Side-chain replacements in a minibinder against a bacterial bifunctional methyl transferase/endonuclease

The starting design is a helical minibinder of 86 residues that rests mainly its second and fifth helices on a bacterial bifunctional methyl transferase/endonuclease. Nothing here is measured: every structure and every effect on binding is a prediction.

The target sequence, which may be one domain of the protein: MGRMTGTFNRQVYDVVRRIPRGTVATYGQVAALAGRPRAARFVGFALHANPEPGVIPCHRVVFRDGSLAPGFAFGGPDEQRRLLEAEGVAFVPPDDGSENAGAGGWRVDLDRCQWRA

The starting binder: SIGLSLEDLLGLSFGEATNILAEAIVEAESDSDFREARGLMAQVFEYWRKKKGLDPKDIKAALKRIDDNDDKKLYEAYSRMLKKAQ

Computed backbone of the complex, before any changes:
Amino acid sequence: MGRMTGTFNRQVYDVVRRIPRGTVATYGQVAALAGRPRAARFVGFALHANPEPGVIPCHRVVFRDGSLAPGFAFGGPDEQRRLLEAEGVAFVPPDDGSENAGAGGWRVDLDRCQWRA
Amino acid sequence: SIGLSLEDLLGLSFGEATNILAEAIVEAESDSDFREARGLMAQVFEYWRKKKGLDPKDIKAALKRIDDNDDKKLYEAYSRMLKKAQ
Repeated sequence: MGRMTGTFNRQVYDVVRRIPRGTVATYGQVAALAGRPRAARFVGFALHANPEPGVIPCHRVVFRDGSLAPGFAFGGPDEQRRLLEAEGVAFVPPDDGSENAGAGGWRVDLDRCQWRA
Repeated sequence: SIGLSLEDLLGLSFGEATNILAEAIVEAESDSDFREARGLMAQVFEYWRKKKGLDPKDIKAALKRIDDNDDKKLYEAYSRMLKKAQ
């Protein structure tokens, strides 16, 4: 009922389905492709409401600095990283070399892996 | 008017109500509609603060980030609130 009455959520999911395995898109990129370039901050609401986890590949959406979602709804940022690595997505270590920032310190190598839609 | 009543929104889960309101904010065609949807979001947050103990710092952060364009901090605050409201 609620999600099916909204145009934005549907447009977000349509964009996310198109992100190829082995690539990522940023929240801003998804918002722009969904026709709402200033709505990146609301993409997260749509992704938390994802009706088909694993089918709509919300794990392929990352922040503009390549960092992962600390509250990724479907297993946390460690699981998001594992899914992306299994798809061939490259990561770079935290700038200070620390591995103690949890998975949130590791970032996707956007130069190599960002979807060029 | 955006056609949403607080009473109806409070009959939904936290996630359903806030998702409906987020779309209303995105779709707002006037400042008046934006302010109405944002005001309802604040009221839904306060109801769930009382009901499930949402952290006031997360509520403040989420409302601030709705007003500005910081997707990461909004996502962080909202994710914590969703978990707490379960």

On binder helix 2, N19 and E23 hydrogen bond to target N9, while A22, I25 and V26 cover a patch that includes target F8, F42 and F45, and E27 forms a salt bridge with target R36. On helix 5, binder D71 and L74 lie against target R41, and binder Y75, Y78, S79 and L82 gather around target H48. Each trial makes replacements in the current lead, meaning the best binder so far.

Is N19->Q with R65->G an upgrade over the starting design? No, it is predicted to be a large downgrade. Binder N19 hydrogen bonds to target N9 and binder R65 grazes target R41, but the variant has no reliable placement on the target. The longer glutamine may overshoot its partner, or glycine may loosen helix 4; the pair cannot tell us which. The starting design stays.

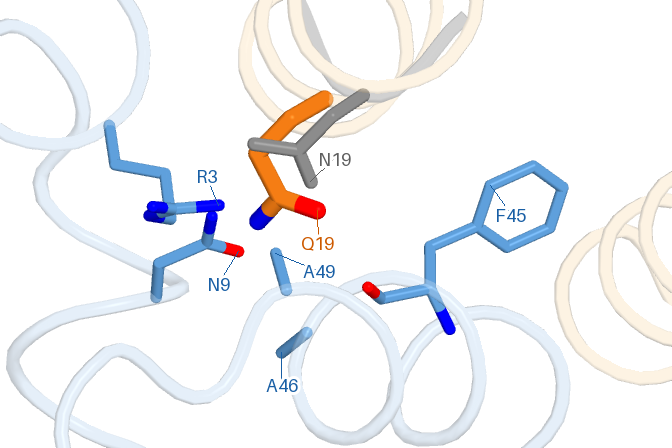
N19->Q laid onto the earlier pose near target N9, F45 and A46, with the old side chain gray, the new one orange and target residues blue. The close-ups each come from a single predicted structure, whose polar contacts are dashed; the text goes by what most predictions agree on, which may be fewer bonds.

How would you describe the impact of I25->V with D68->N on binding? Strongly negative, by prediction. Binder I25 rests on target F42, and binder D68 has a backbone hydrogen bond with target R41. The variant's position is too uncertain to read contacts from. Valine may fall short of the ring, or losing a negative charge near the arginine may hurt. Neither is kept.

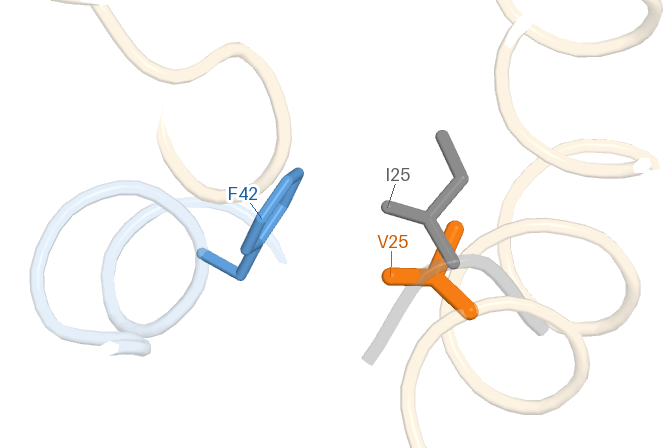
I25->V laid onto the earlier pose, beside target F42.

Is this binder improved by E27->D with L82->V? It appears so in the prediction. The shorter binder D27 keeps the salt bridge to target R36, while V82 only brushes target H48, where leucine sat more closely. Binder T18 and N19 gain contact with target F45, and binder A22 with target F42, though some packing elsewhere is lost. Helix 2 may be seating better, but neither replacement can take the credit alone. Both enter the current lead.

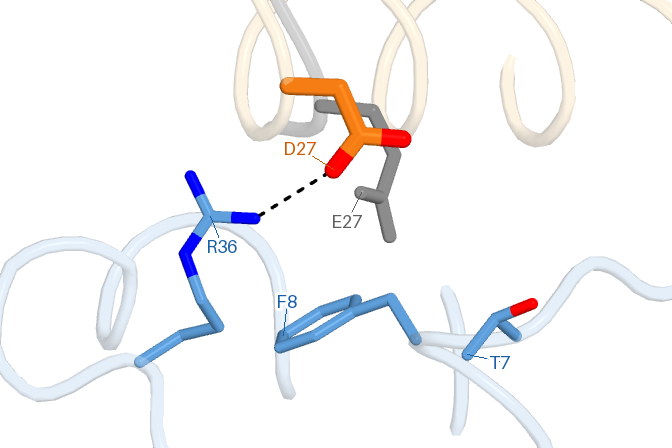
E27->D with target T7, F8 and R36.

Is I25->M an upgrade over the current lead? Yes, it is a predicted upgrade. Both side chains lie against target F42, but with methionine, binder F34 also reaches that ring and binder M41 meets target F45. Other contacts drop away, including that of binder A22 with target F42. A flexible, unbranched side chain may let helix 3 fit more closely around these aromatic rings. M25 is carried forward.

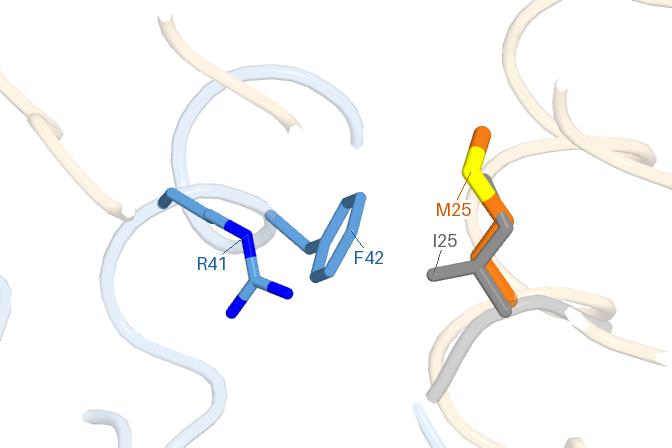
I25->M with target R41 and F42.

What impact does F34->W have on binding? Negligible, most likely, as computed. Binder W34 leans on target F42 as phenylalanine does, and binder A22 regains its contact there. The position seems to have room for a larger ring without rewarding it. The current lead keeps F34.

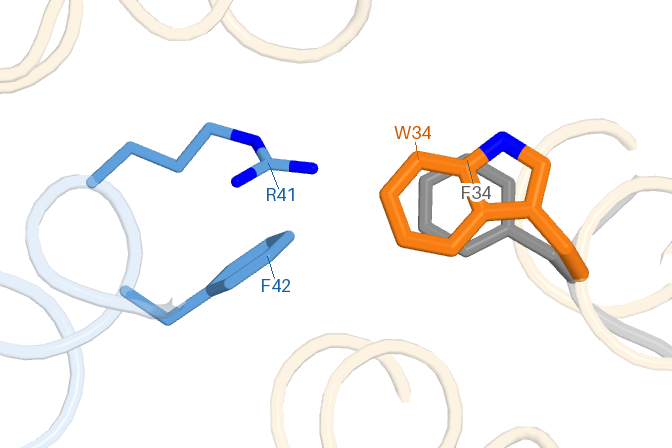
F34->W with target R41 and F42.

Is the binder improved by D71->I with Y75->L? It appears not; predicted binding worsens sharply. Binder D71 lies against target A40 and R41, and binder Y75 nestles among target Y27, G44, H48, F63, A69 and G71. No dependable complex emerges for the variant. Isoleucine removes a charge beside an arginine, and leucine cannot span the surface a tyrosine covers, so either could be responsible. Both are dropped.

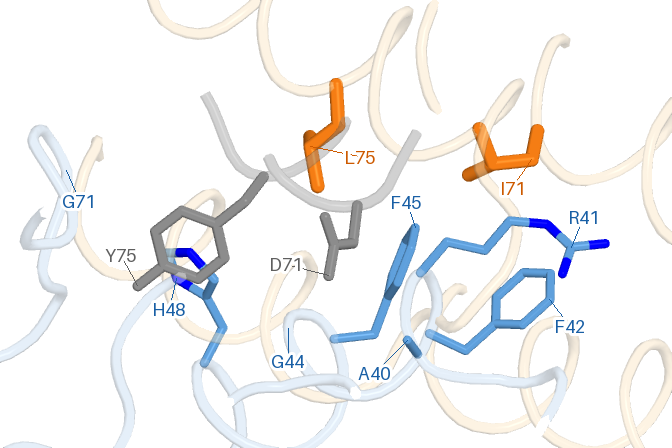
Y75->L and D71->I laid onto the earlier pose, with target A40, R41, G44 and H48.

Is I20->L an upgrade for binding? No, it is predicted to be a sideways move. Binder I20 only skims target R3, and leucine makes no lasting target contact. Binder S79 gains a hydrogen bond to the backbone of target G71, without evident benefit. Swapping similar side chains at the rim probably matters little, and the current lead stands.

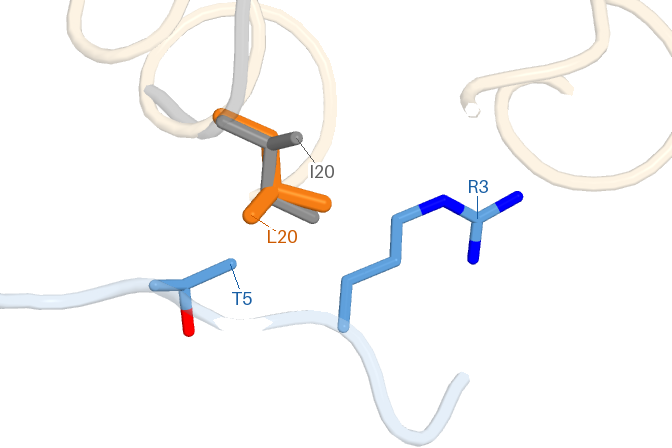
I20->L with target R3 and T5.

How would you describe the impact of E23->T with D71->T? Very negative, according to the prediction. Binder E23 lies along target G6, F8 and N9, hydrogen bonding to the backbone of the latter two, while binder D71 meets target A40 and R41. Neither threonine holds a contact. The binder shifts, and its Y75 leaves target Y27 and H48. Threonine is uncharged and its branching suits helices poorly, which could matter at either site. The pair is set aside.

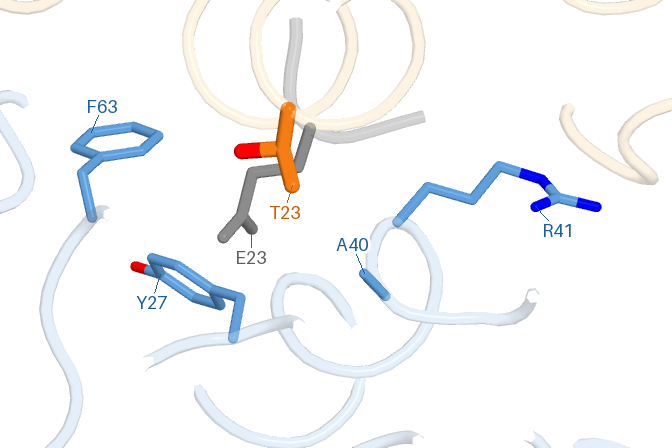
E23->T with the old binder laid onto the new pose, showing target Y27, A40, R41 and F63.

Is this binder improved by D71->S alone? It appears not; modelled binding is far worse. Binder D71 sits against target A40 and R41, and with serine the binder cannot be placed with any certainty. This isolates position 71. Its negative charge plausibly complements the arginine, although no salt bridge is seen, and it may also steady the start of helix 5. D71 stays.

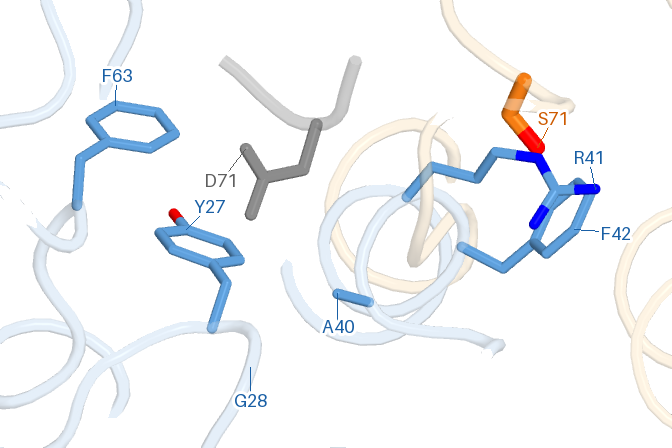
D71->S laid onto the earlier pose, with target A40, R41 and F63.

Is E23->S an upgrade over the current lead? No, the computed result is a sideways move. Serine gives up the hydrogen bonds of binder E23 to the backbone of target F8 and N9, and hardly reaches either residue. Those bonds seem dispensable, which points toward D71->T as the trouble in the threonine pair, though serine and threonine need not behave alike. The current lead retains E23.

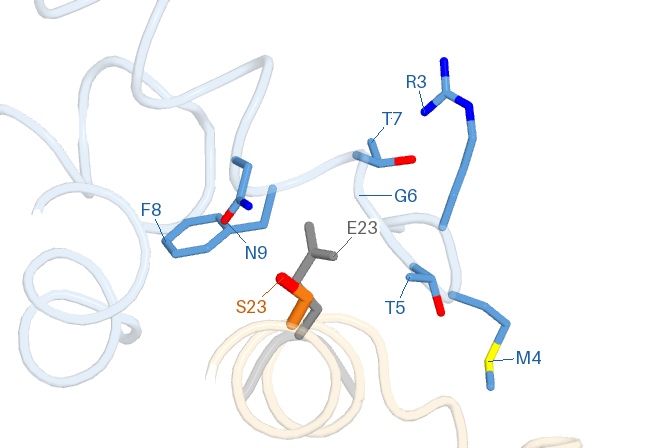
E23->S with target G6, T7, F8 and N9.

What is the impact of G15->L with I20->T on binding? Positive, most likely, as predicted. Binder G15 has no persistent target contact, whereas L15 reaches target H48. Binder T20 loses the faint touch of isoleucine on target R3. Elsewhere, binder S79 gains a hydrogen bond to the backbone of target G71, and binder V26 loses a backbone hydrogen bond with target R36. Leucine adds nonpolar surface and favors a helix more than glycine does, a plausible explanation that this pair does not isolate. Both replacements join the current lead.

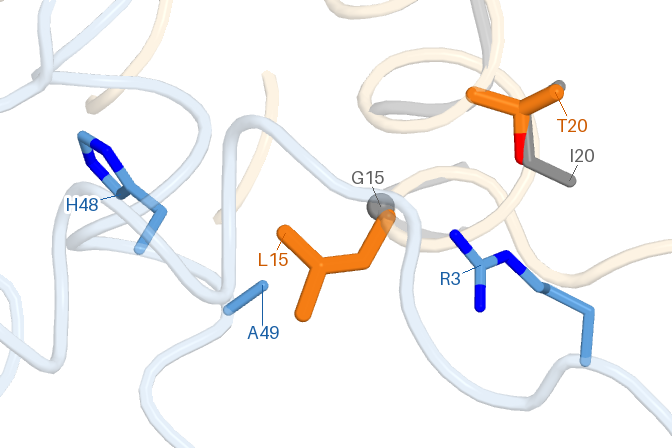
G15->L and I20->T with target R3, H48 and A49.

Is the binder improved by L74->K? It appears not; predicted binding falls steeply. Binder L74 is tucked against target R41 and F45, and the lysine variant finds no convincing fit. A positive charge would probably be repelled by the arginine and costly to bury beside the ring. L74 is kept.

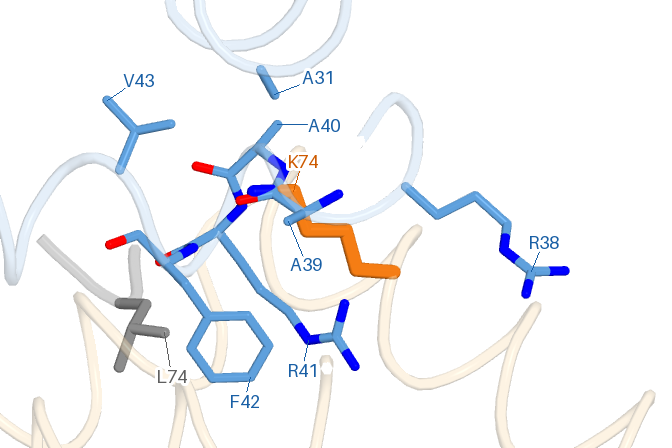
L74->K laid onto the earlier pose, with target A40, R41 and F42.

Is D71->T with Y78->F an upgrade? No, it is a large predicted downgrade. In the current lead, binder D71 contacts target R41 and F63, and binder Y78 lies on target F45 and H48. The variant yields no trustworthy arrangement to compare. Given the serine result, losing the aspartate could be explanation enough, so the value of the tyrosine hydroxyl remains unknown. Neither replacement is carried forward.

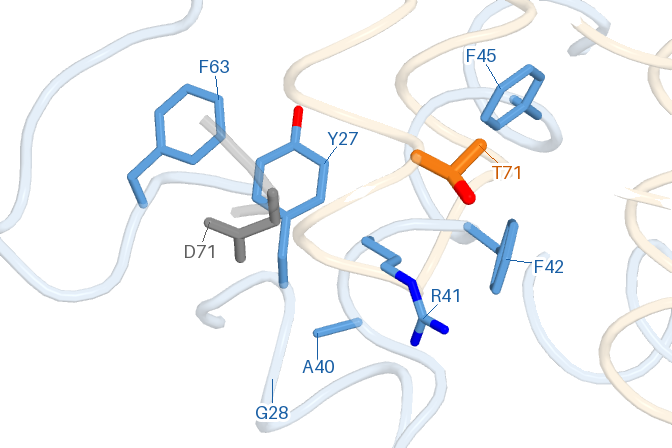
D71->T laid onto the earlier pose, with target R41, F45 and F63.

How would you describe the impact of V26->I with K72->A? Most likely negligible, going by the prediction. Binder I26 covers target F8, R36, A39 and F42 just as valine does. Binder A72 still touches target F63 but lacks the lysine's salt bridge to target D65 and hydrogen bond to target S67. Those links may be worth little in water, or small packing gains along helix 2 may offset their loss. The current lead is unchanged.

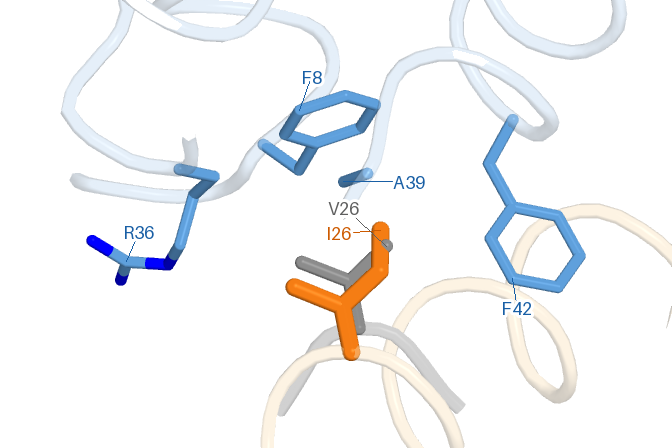
V26->I with target F8, R36, A39 and F42.

Is this binder improved by D27->E with L74->F? It appears not; computed binding worsens. Binder E27 still pairs with target R36, and binder F74 still meets target R41 and F45. However, binder N69 loses its hydrogen bond and packing with target R41, and binder V26 leaves target A39. Either larger side chain might nudge its neighbors out of place. D27 and L74 remain.

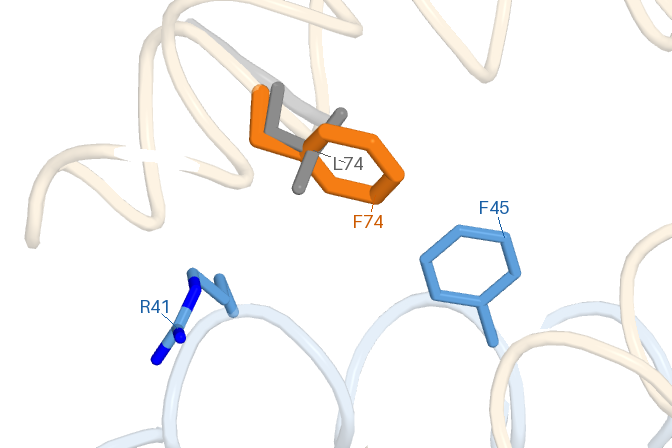
L74->F with target R41 and F45.

Is A22->D with M25->Y an upgrade over the current lead? No, it is predicted to be a severe downgrade. Binder A22 and M25 rest on target F45 and F42, respectively. The variant sits differently: its D22 forms a salt bridge with target R41 and touches target F42, while its Y25 makes contact and a backbone hydrogen bond with target R38. Charge or bulk probably spoils the original fit on the aromatic patch, and the new salt bridge does not compensate. Both are dropped.

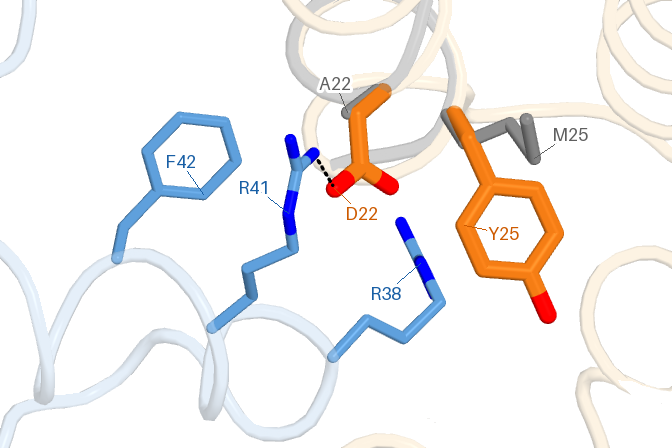
A22->D and M25->Y with the old binder laid onto the new pose, showing target R38, R41 and F42.

The best design overall carries G15->L, I20->T, I25->M, E27->D and L82->V, and it is predicted to bind far better than the start.

Its sequence: SIGLSLEDLLGLSFLEATNTLAEAMVDAESDSDFREARGLMAQVFEYWRKKKGLDPKDIKAALKRIDDNDDKKLYEAYSRMVKKAQ

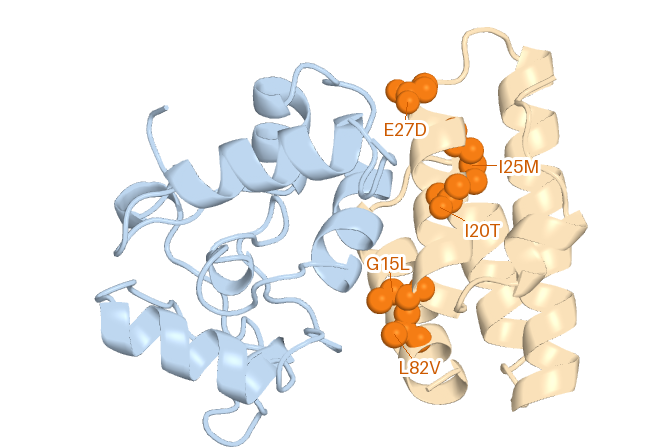
The whole final complex, with the target pale blue, the binder pale orange and side chains that differ from the start as orange spheres.

The predictions favor a binder that covers target F8, F42 and F45 with nonpolar side chains. Methionine does better than isoleucine at binder position 25, in a patch that also includes a small A22, valine or isoleucine at 26, an aromatic ring at 34 and leucine at 74. Around target H48, the favored design places binder L15, Y75, Y78 and V82, though none of these is tested alone. The target's arginines are best met by acids: aspartate at binder 71 beside target R41 and, less certainly, aspartate over glutamate at binder 27 opposite target R36.

The predictions argue most clearly against giving up binder D71, since every variant lacking it fares far worse, and against lysine at 74. Paired replacements also suggest caution with charge at 22, tyrosine or valine at 25, and a smaller side chain at 75. There appears to be more freedom at binder positions 20 and 72, and serine is tolerated at 23, so a modelled hydrogen bond or salt bridge is not by itself a sign that a residue carries the interface.